# Nanobody variants against a Comamonadaceae excisionase

The target is an excisionase from Comamonadaceae: MIEEAFDAFARSVAAHVACEISPCPVYLAPDRFVTIKLHAAVSGYSEAAIRSKIKEGVWSEGREYVRAPDGHVFIDREGVQRWLVRGS

The starting nanobody, numbered sequentially along its chain: QVQLVESGGGLVQAGGSLRLSCAASGFTLSDAYVNWFRRAPGKEREFVAAISDGGGRTFYTDSVQGRFTISRDHAKNTVSLQMNSLRPEDTAVYYCAAYEDIDGELYSYWGQGTRVTVSA

Folding the sequences together gives this model.
């Protein structure tokens, strides 16, 4: 059985991407919108660094993160990728 | 239920001043990191200013540095943005936002906005 990461992600491995062919093991691909904890786990930034980027305006709502209807902040992985390469 | 309400917007001539206020109900601003952002017509929202929880540190975007001052009034449970030397480019709807850290997760609340128009 693949490890806890498998259990932490909704199974359908909607990213069955890994299964179609590639000689790769099954792995989880995070969704576009992820919690701060998950982003920290996969990006190398600490949770504190992520919170600071949001609070200090380095990352903006609608660009690098969004808010769920209950106020919960989620990171937009595509937005962060654009931010990482911004600056030509 | 958390509600933030901005006030103090209006029409002002270039070079003038306005003081925006953000008041909270259901939420204590003194325990929160609070910022202001603005959205000009047809443009994306942009960060304007922030004040840290506890009120010790403030941050400003370059275009308002030296002209805008963010401050906190714990007794009134409000955060204010003093805007001096206003320019037509400052015309926008201004929003306050507050942030709360609960069990390692971040929550953000914001108001409906207050309109600021700076005429030449």
């Amino acid at each position: 059985m693949i490890e806890e990461a498998f259990d932490a992600f909704a199974r359908s491995v909607a990213a069955h991407v890994a299964c179609e062919i590639s000689p790769c093991p099954v792995y989880l691909a995070p969704d576009r919108f992820v919690t701060i904890k998950l982003h920290a786990a996969v990006s190398g930034y600490s949770e504190a660094a992520i919170r600071s980027k949001i609070k200090e305006g380095v990352w903006s709502e609608g660009r690098e993160y969004v808010r769920a209807p209950d106020g919960h902040v989620f990171i937009d992985r595509e937005g962060v990728q654009r931010w990482l390469v911004r600056g030509s | 239920q958390v509600q933030l309400v901005e006030s103090g917007g209006g029409l002002v001539q270039a070079g003038g001043s306005l003081r925006l206020s953000c008041a909270a109900s259901g939420f204590t601003l003194s325990d929160a990191y609070v910022n202001w952002f603005r959205r000009a017509p047809g443009k994306e929202r942009e960060f304007v200013a922030a004040i840290s929880d506890g009120g010790g540190r403030t941050f400003y975007t370059d275009s308002v540095q030296g002209r805008f001052t963010i401050s906190r009034d714990h007794a009134k449970n409000t955060v204010s943005l003093q805007m001096n030397s206003l320019r037509p480019e400052d015309t926008a709807v201004y929003y306050c936002a507050a942030y709360e850290d609960i069990d390692g997760e971040l929550y953000s609340y914001w108001g409906q906005g207050t309109r600021v128009t700076v005429s030449a």

All structures and effects on binding described here are computed, not measured in a laboratory.

Trial 1. E105F replaces a CDR3 glutamate that lies against the target's H72 and hydrogen-bonds to it. The mutation is predicted to be harmful relative to the starting design, which remains the template, the best design so far. The variant has no reliable placement on the target, so its contacts are unknown, but a phenyl ring cannot supply the glutamate's hydrogen bond.

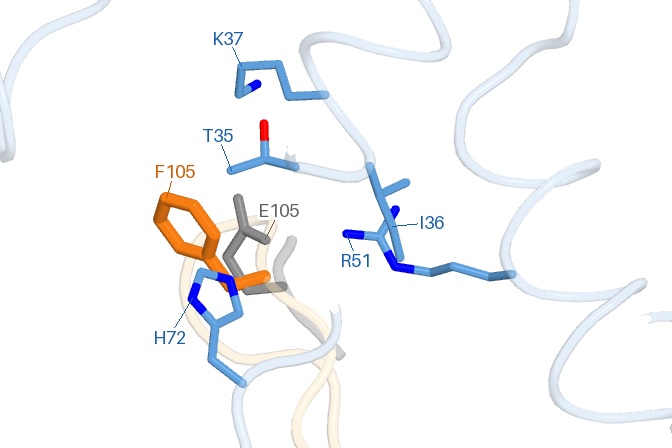
E105F is shown with the old side chain in gray, the new one in orange, and target residues T35, I36, K37, R51 and H72 in blue. These views use one predicted model apiece and draw its polar contacts as dashes; a bond that most other predictions lack is treated as absent in the text.

Trial 2. In CDR3, D101W puts tryptophan in place of an aspartate that forms a salt bridge with the target's R51. This is predicted to be harmful, and the template stays. No dependable model of the complex emerges. Loss of the charge pair is a likely cause, though the bulk of the indole may also matter.

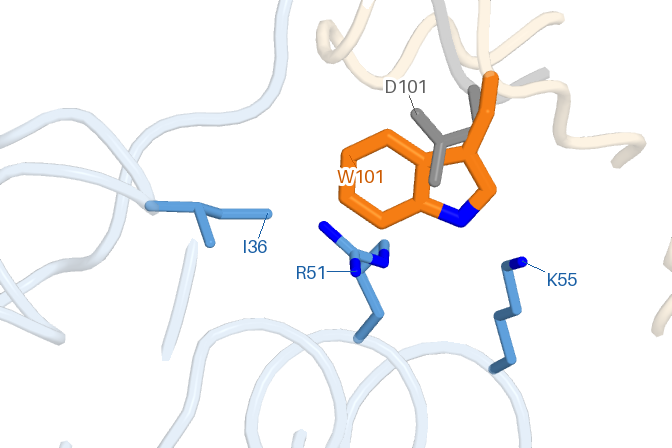
D101W is laid onto the template's pose, beside target residues I36, R51 and K55.

Trial 3. D103K reverses the charge of a CDR3 residue that only grazes the target's K37. It is predicted to be harmless but offers no gain, so it is not kept. The lysine makes no lasting contact with the target, which suggests that this side chain is too peripheral for its charge to count.

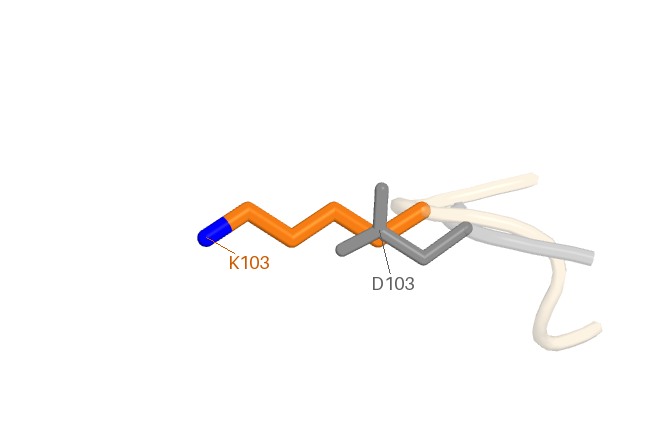
D103K is shown with no target residue near enough to draw.

Trial 4. E105Y exchanges the CDR3 glutamate that touches and hydrogen-bonds to the target's H72 for tyrosine. The predicted effect is harmful, and E105 stays. As with phenylalanine, the binding pose is uncertain. Adding a hydroxyl does not rescue the ring, so the site probably prefers a flexible, acidic side chain.

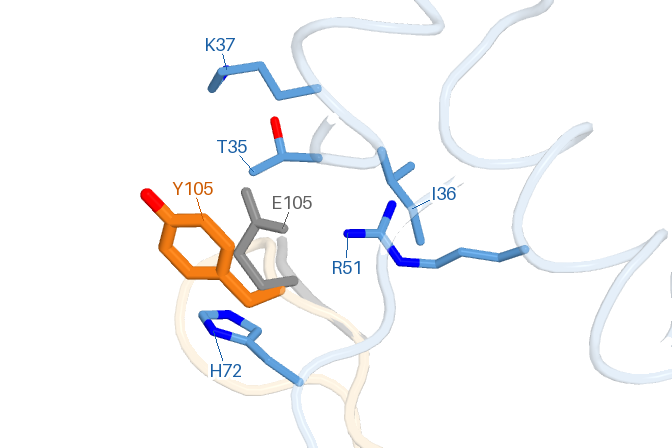
E105Y is shown with target residues T35, I36, K37, R51 and H72.

Trial 5. F59Y adds a hydroxyl to a CDR2 ring that rests on the target's E56. The mutation is predicted to be harmless, about level with the template, and is not carried forward. The tyrosine only brushes E56, and its extra polar group appears to bring nothing useful.

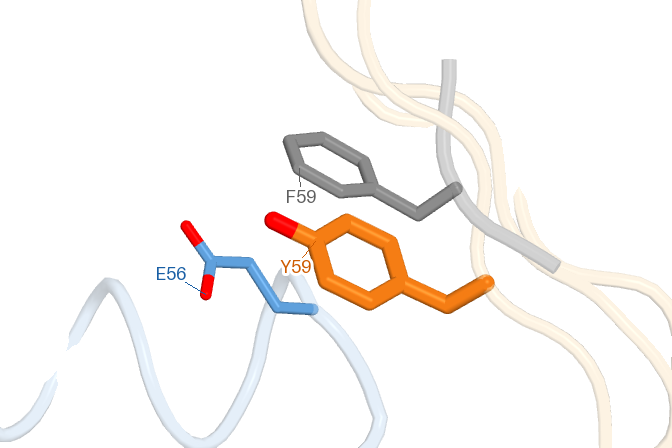
F59Y is shown beside the target's E56.

Trial 6. Y33S shrinks a CDR1 tyrosine that leans on the target's K55 and E56. This is predicted to be helpful, and the variant becomes the template. S33 still touches K55. Elsewhere, the binder's N35 gains a hydrogen bond to the backbone of target I54, and the binder's F37 and A50 settle against target S60 and E56, respectively. The salt bridge between binder E44 and target R63 is lost. Removing the large ring plausibly lets the surrounding surface sit closer to the target.

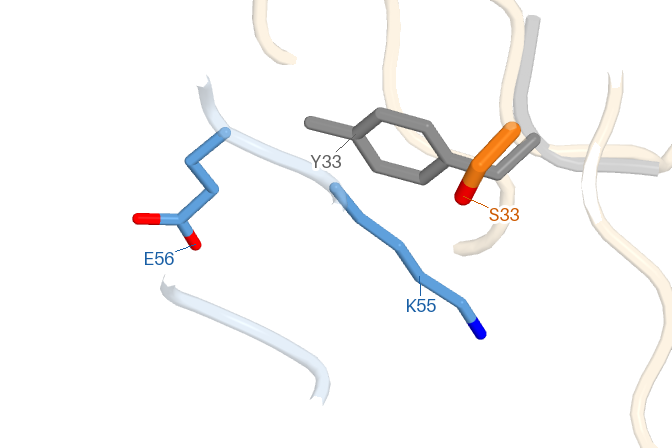
Y33S is shown with target residues K55 and E56.

Trial 7. G104Q adds a side chain to a CDR3 glycine whose backbone hydrogen-bonds to the target's R51. The change is predicted to be harmless, with no advantage, and the template keeps its glycine. Q104 makes the same backbone bond and nothing more, so the interaction does not seem to require glycine.

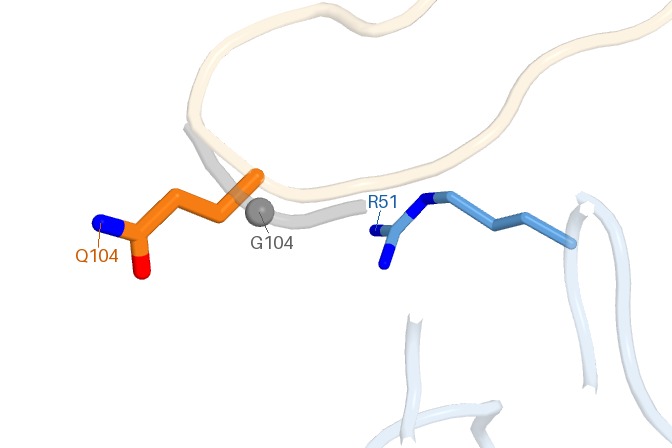
G104Q is shown beside the target's R51.

Trial 8. S33D places a negative charge on the CDR1 position that touches the target's K55. It is predicted to be harmful, and S33 is retained. The aspartate does form a salt bridge with K55, and CDR3 gains contacts with target T35, I36 and K37. However, the binder's N35, F37 and A50 lose the contacts that arrived with serine. The charge pair may come at the cost of the close fit around it, so a new salt bridge alone is weak evidence of a better design.

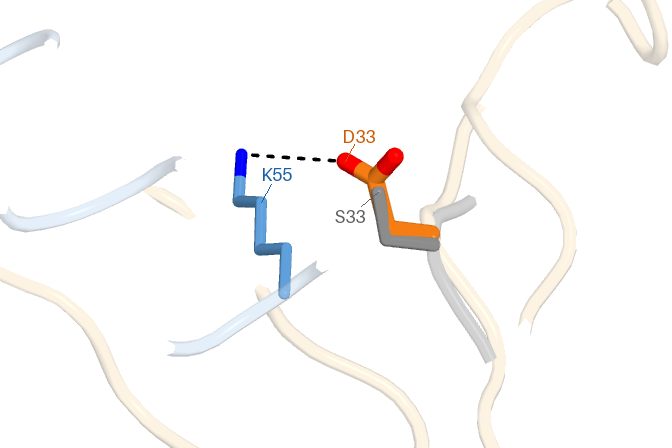
S33D is shown beside the target's K55.

Trial 9. L106H alters a CDR3 leucine that nestles among the target's I36, I54 and V73 and pairs with V73 through a backbone hydrogen bond. The mutation is predicted to be very harmful and is dropped. The variant cannot be positioned with confidence. A polar imidazole is probably a poor match for this aliphatic patch, whose side chains offer it no hydrogen-bonding partner.

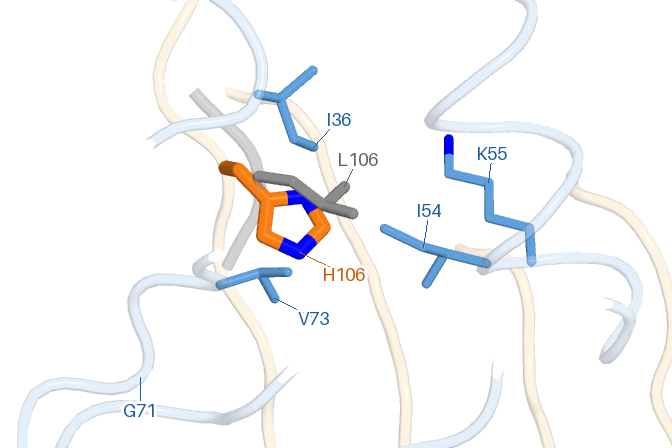
L106H is laid onto the template's pose, among target residues I36, I54, K55, G71 and V73.

Trial 10. Y107H changes the next CDR3 residue, a tyrosine lying against the target's G71 and H72. The predicted effect is strongly harmful, leaving the template as it is. No trustworthy pose is available to inspect. The smaller, more polar ring may cover this stretch of target strand less well.

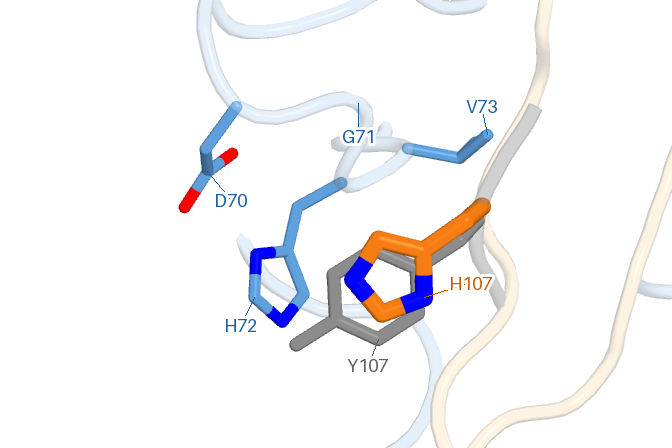
Y107H is shown with target residues D70, G71, H72 and V73.

Trial 11. S33G removes the CDR1 side chain that contacts the target's K55. This is predicted to be harmful, so serine stays. Glycine has no persistent contact with the target, and a backbone hydrogen bond from binder S108 to target R67 also disappears. Smaller is evidently not always better here: glycine may give up useful packing and make the loop more flexible.

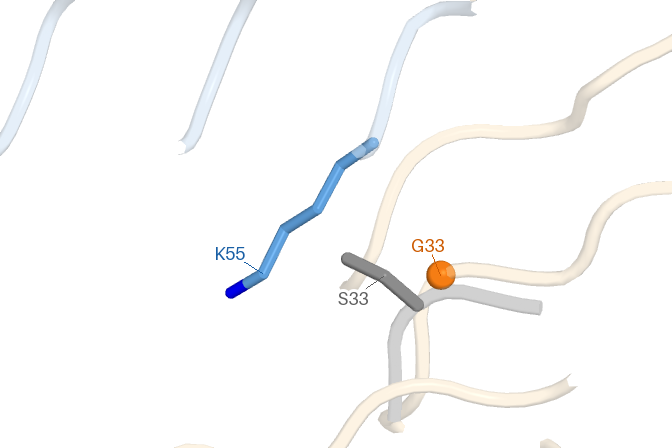
S33G is shown beside the target's K55.

Trial 12. L106K puts lysine where the CDR3 leucine meets the target's I36, I54 and V73. It is predicted to be very harmful and is set aside. The complex has no well-defined pose. Burying a charge among hydrophobic side chains is costly, which is the likely explanation.

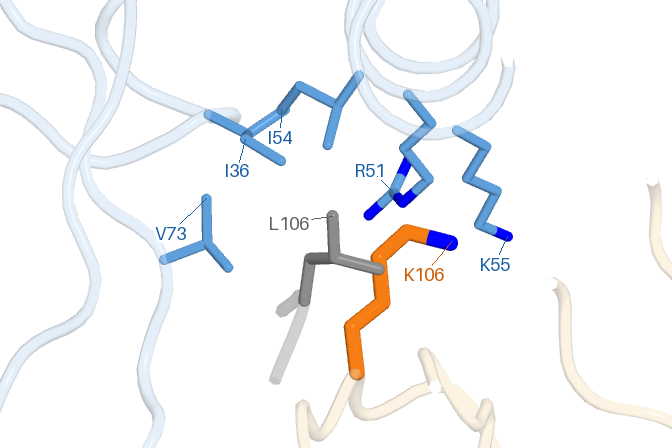
L106K is laid onto the template's pose, among target residues I36, R51, I54, K55 and V73.

Trial 13. G104W substitutes tryptophan for the CDR3 glycine that bonds through its backbone to the target's R51. The mutation is predicted to be harmful, and the template is unchanged. The backbone bond survives, so the contacts do not explain the result. Since glutamine is tolerated, the trouble may be the size and rigidity of the indole.

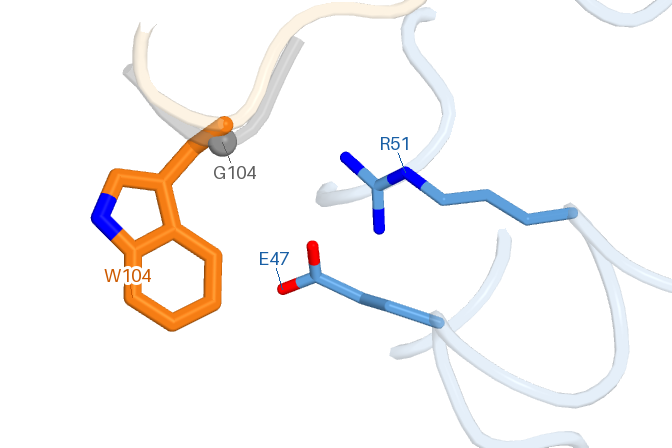
G104W is shown with target residues E47 and R51.

Trial 14. S52Q lengthens a CDR2 serine that has no regular contact with the target. The change is predicted to be very helpful and joins Y33S in the template. Q52 lightly touches the target's K55 and E56. In CDR3, the backbone of D103 gains a hydrogen bond to target K37, while E105 meets target T35 and bonds to the backbone of target I36. Binder A50, Y99 and S108 lose their contacts with target E56, K55 and R67, respectively. The glutamine's own contacts seem too light to explain so large a gain, which may reflect a shift in how the whole binder sits.

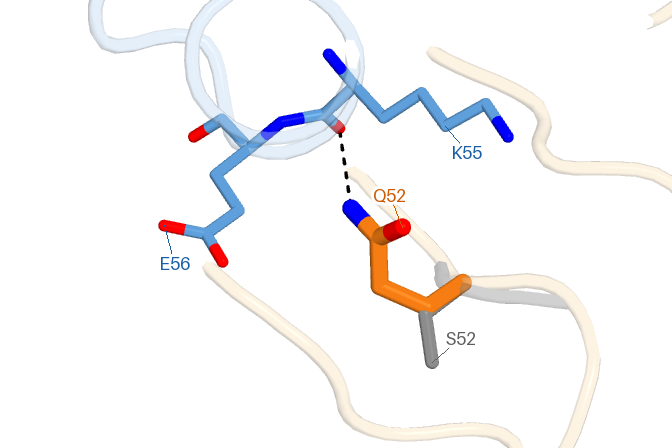
S52Q is shown with target residues K55 and E56.

Trial 15. F59L trades the CDR2 ring resting on the target's E56 for a branched aliphatic side chain. This is predicted to be strongly harmful, and F59 stays. Leucine still touches E56, but the hydrogen bond from binder N35 moves from the backbone of target I54 to that of K55. Binder Y99 regains contact with K55, while binder D103 and E105 lose their bonds to target K37 and I36. Given that tyrosine is tolerated in trial 5, an aromatic ring here may help keep the surfaces aligned.

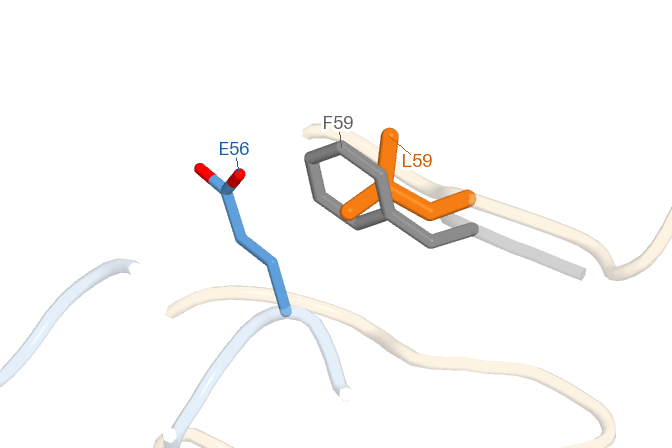
F59L is shown beside the target's E56.

Trial 16. L106F enlarges the CDR3 leucine, which in this template touches the target's I36, R51, I54 and V73. The predicted effect is very harmful, and the mutation is not kept. Phenylalanine preserves those contacts and the backbone bond to V73, and also reaches target K55, while binder Q52 gains a hydrogen bond to target E56. Against that, binder D101 loses a salt bridge with K55, and binder D103 and E105 lose contacts with target K37 and T35. The ring probably takes up too much room and disturbs the rest of the loop, so hydrophobicity alone seems insufficient.

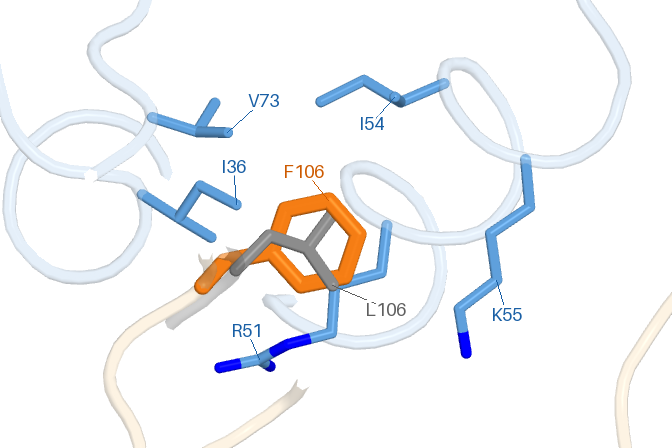
L106F is shown among target residues I36, R51, I54, K55 and V73.

Trial 17. D101E adds a methylene to the CDR3 aspartate, which now forms salt bridges with the target's R51 and K55. It is predicted to be helpful and enters the template. E101 keeps both charge pairs and also lies against R51, although binder E105 loses contact with target K37. The longer side chain likely reaches the basic residues more comfortably while retaining the charge that tryptophan lacks.

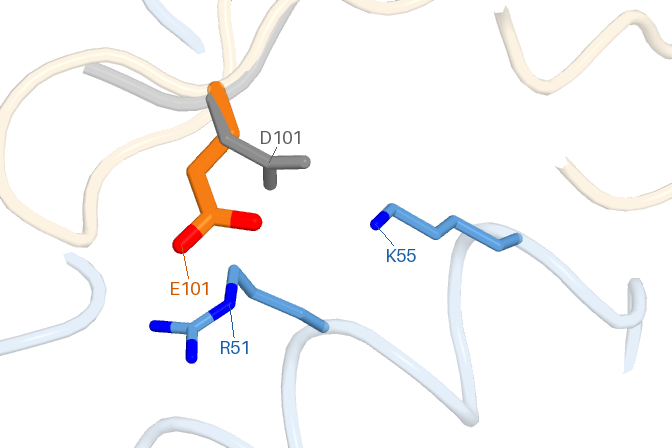
D101E is shown with target residues R51 and K55.

Trial 18. L106K is applied to the template carrying Y33S/S52Q/D101E, where the CDR3 leucine contacts the target's I36, R51, I54 and V73. Once again it is predicted to be very harmful, and leucine stays. The variant again lacks a reliable pose, suggesting that gains elsewhere cannot offset a charge in this hydrophobic patch.

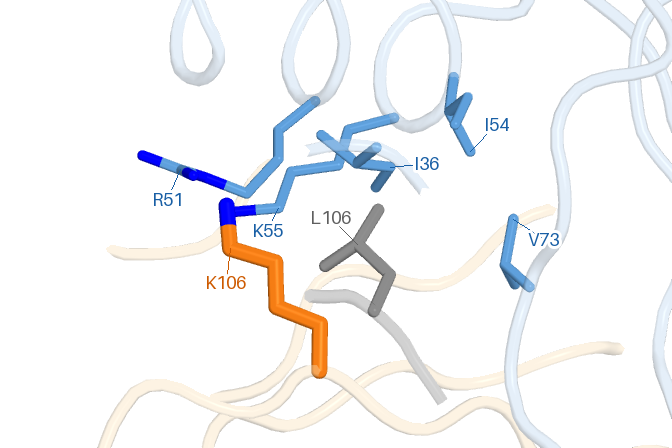
L106K is overlaid on the template's pose, with target residues I36, R51, I54, K55 and V73.

Trial 19. Y107F removes the hydroxyl from the CDR3 tyrosine, which covers the target's G71 and H72 and here hydrogen-bonds to H72. The mutation is predicted to be harmless but no better, so the template stands. F107 keeps the packing, while the hydrogen bonds to H72 from this position and from binder E105 are lost. Taken with the histidine result, this suggests that the six-membered ring matters more than the hydroxyl.

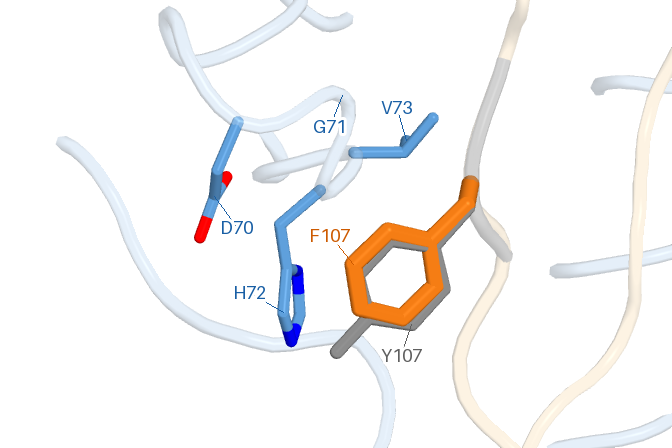
Y107F is shown with target residues D70, G71, H72 and V73.

The best design overall carries Y33S/S52Q/D101E, has a confidently modelled interface and is predicted to be far better than the start: QVQLVESGGGLVQAGGSLRLSCAASGFTLSDASVNWFRRAPGKEREFVAAIQDGGGRTFYTDSVQGRFTISRDHAKNTVSLQMNSLRPEDTAVYYCAAYEEIDGELYSYWGQGTRVTVSA

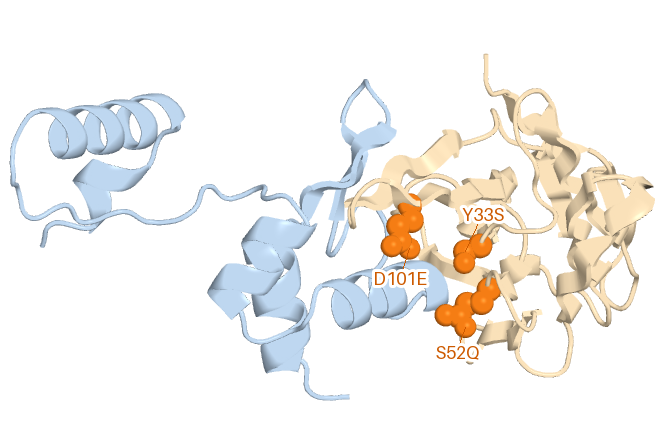
The whole final complex is shown with the target in pale blue, the binder in pale orange and the side chains that differ from the start as orange spheres.

The predictions favor a binder whose CDR3 pairs with the target's strand, through the backbones of binder L106 and S108 at target V73 and G71. Binder position 106 is the most demanding of those tested: leucine suits the patch formed by target I36, I54 and V73, while histidine, lysine and phenylalanine all fare much worse. Around it, the models prefer glutamate at binder position 101, facing target R51 and K55, glutamate at 105, near target T35 to K37 and H72, and tyrosine or phenylalanine at 107, over target G71 and H72.

Opposite the target's K55 and E56, the favored binder residues are serine at 33, glutamine at 52 and an aromatic ring at 59. The binder's N35, F37, R45, F47, A50, D53, Y99 and W110 also contact the target in the final model, but no trial tests them. Binder position 103 tolerates lysine, and 104 tolerates glutamine. The predictions argue against aromatic replacements for the acids at 101 and 105, tryptophan at 104, histidine at 107, leucine at 59, and tyrosine, aspartate or glycine at 33. They also caution against mutations that gain a local contact while unsettling the neighboring ones.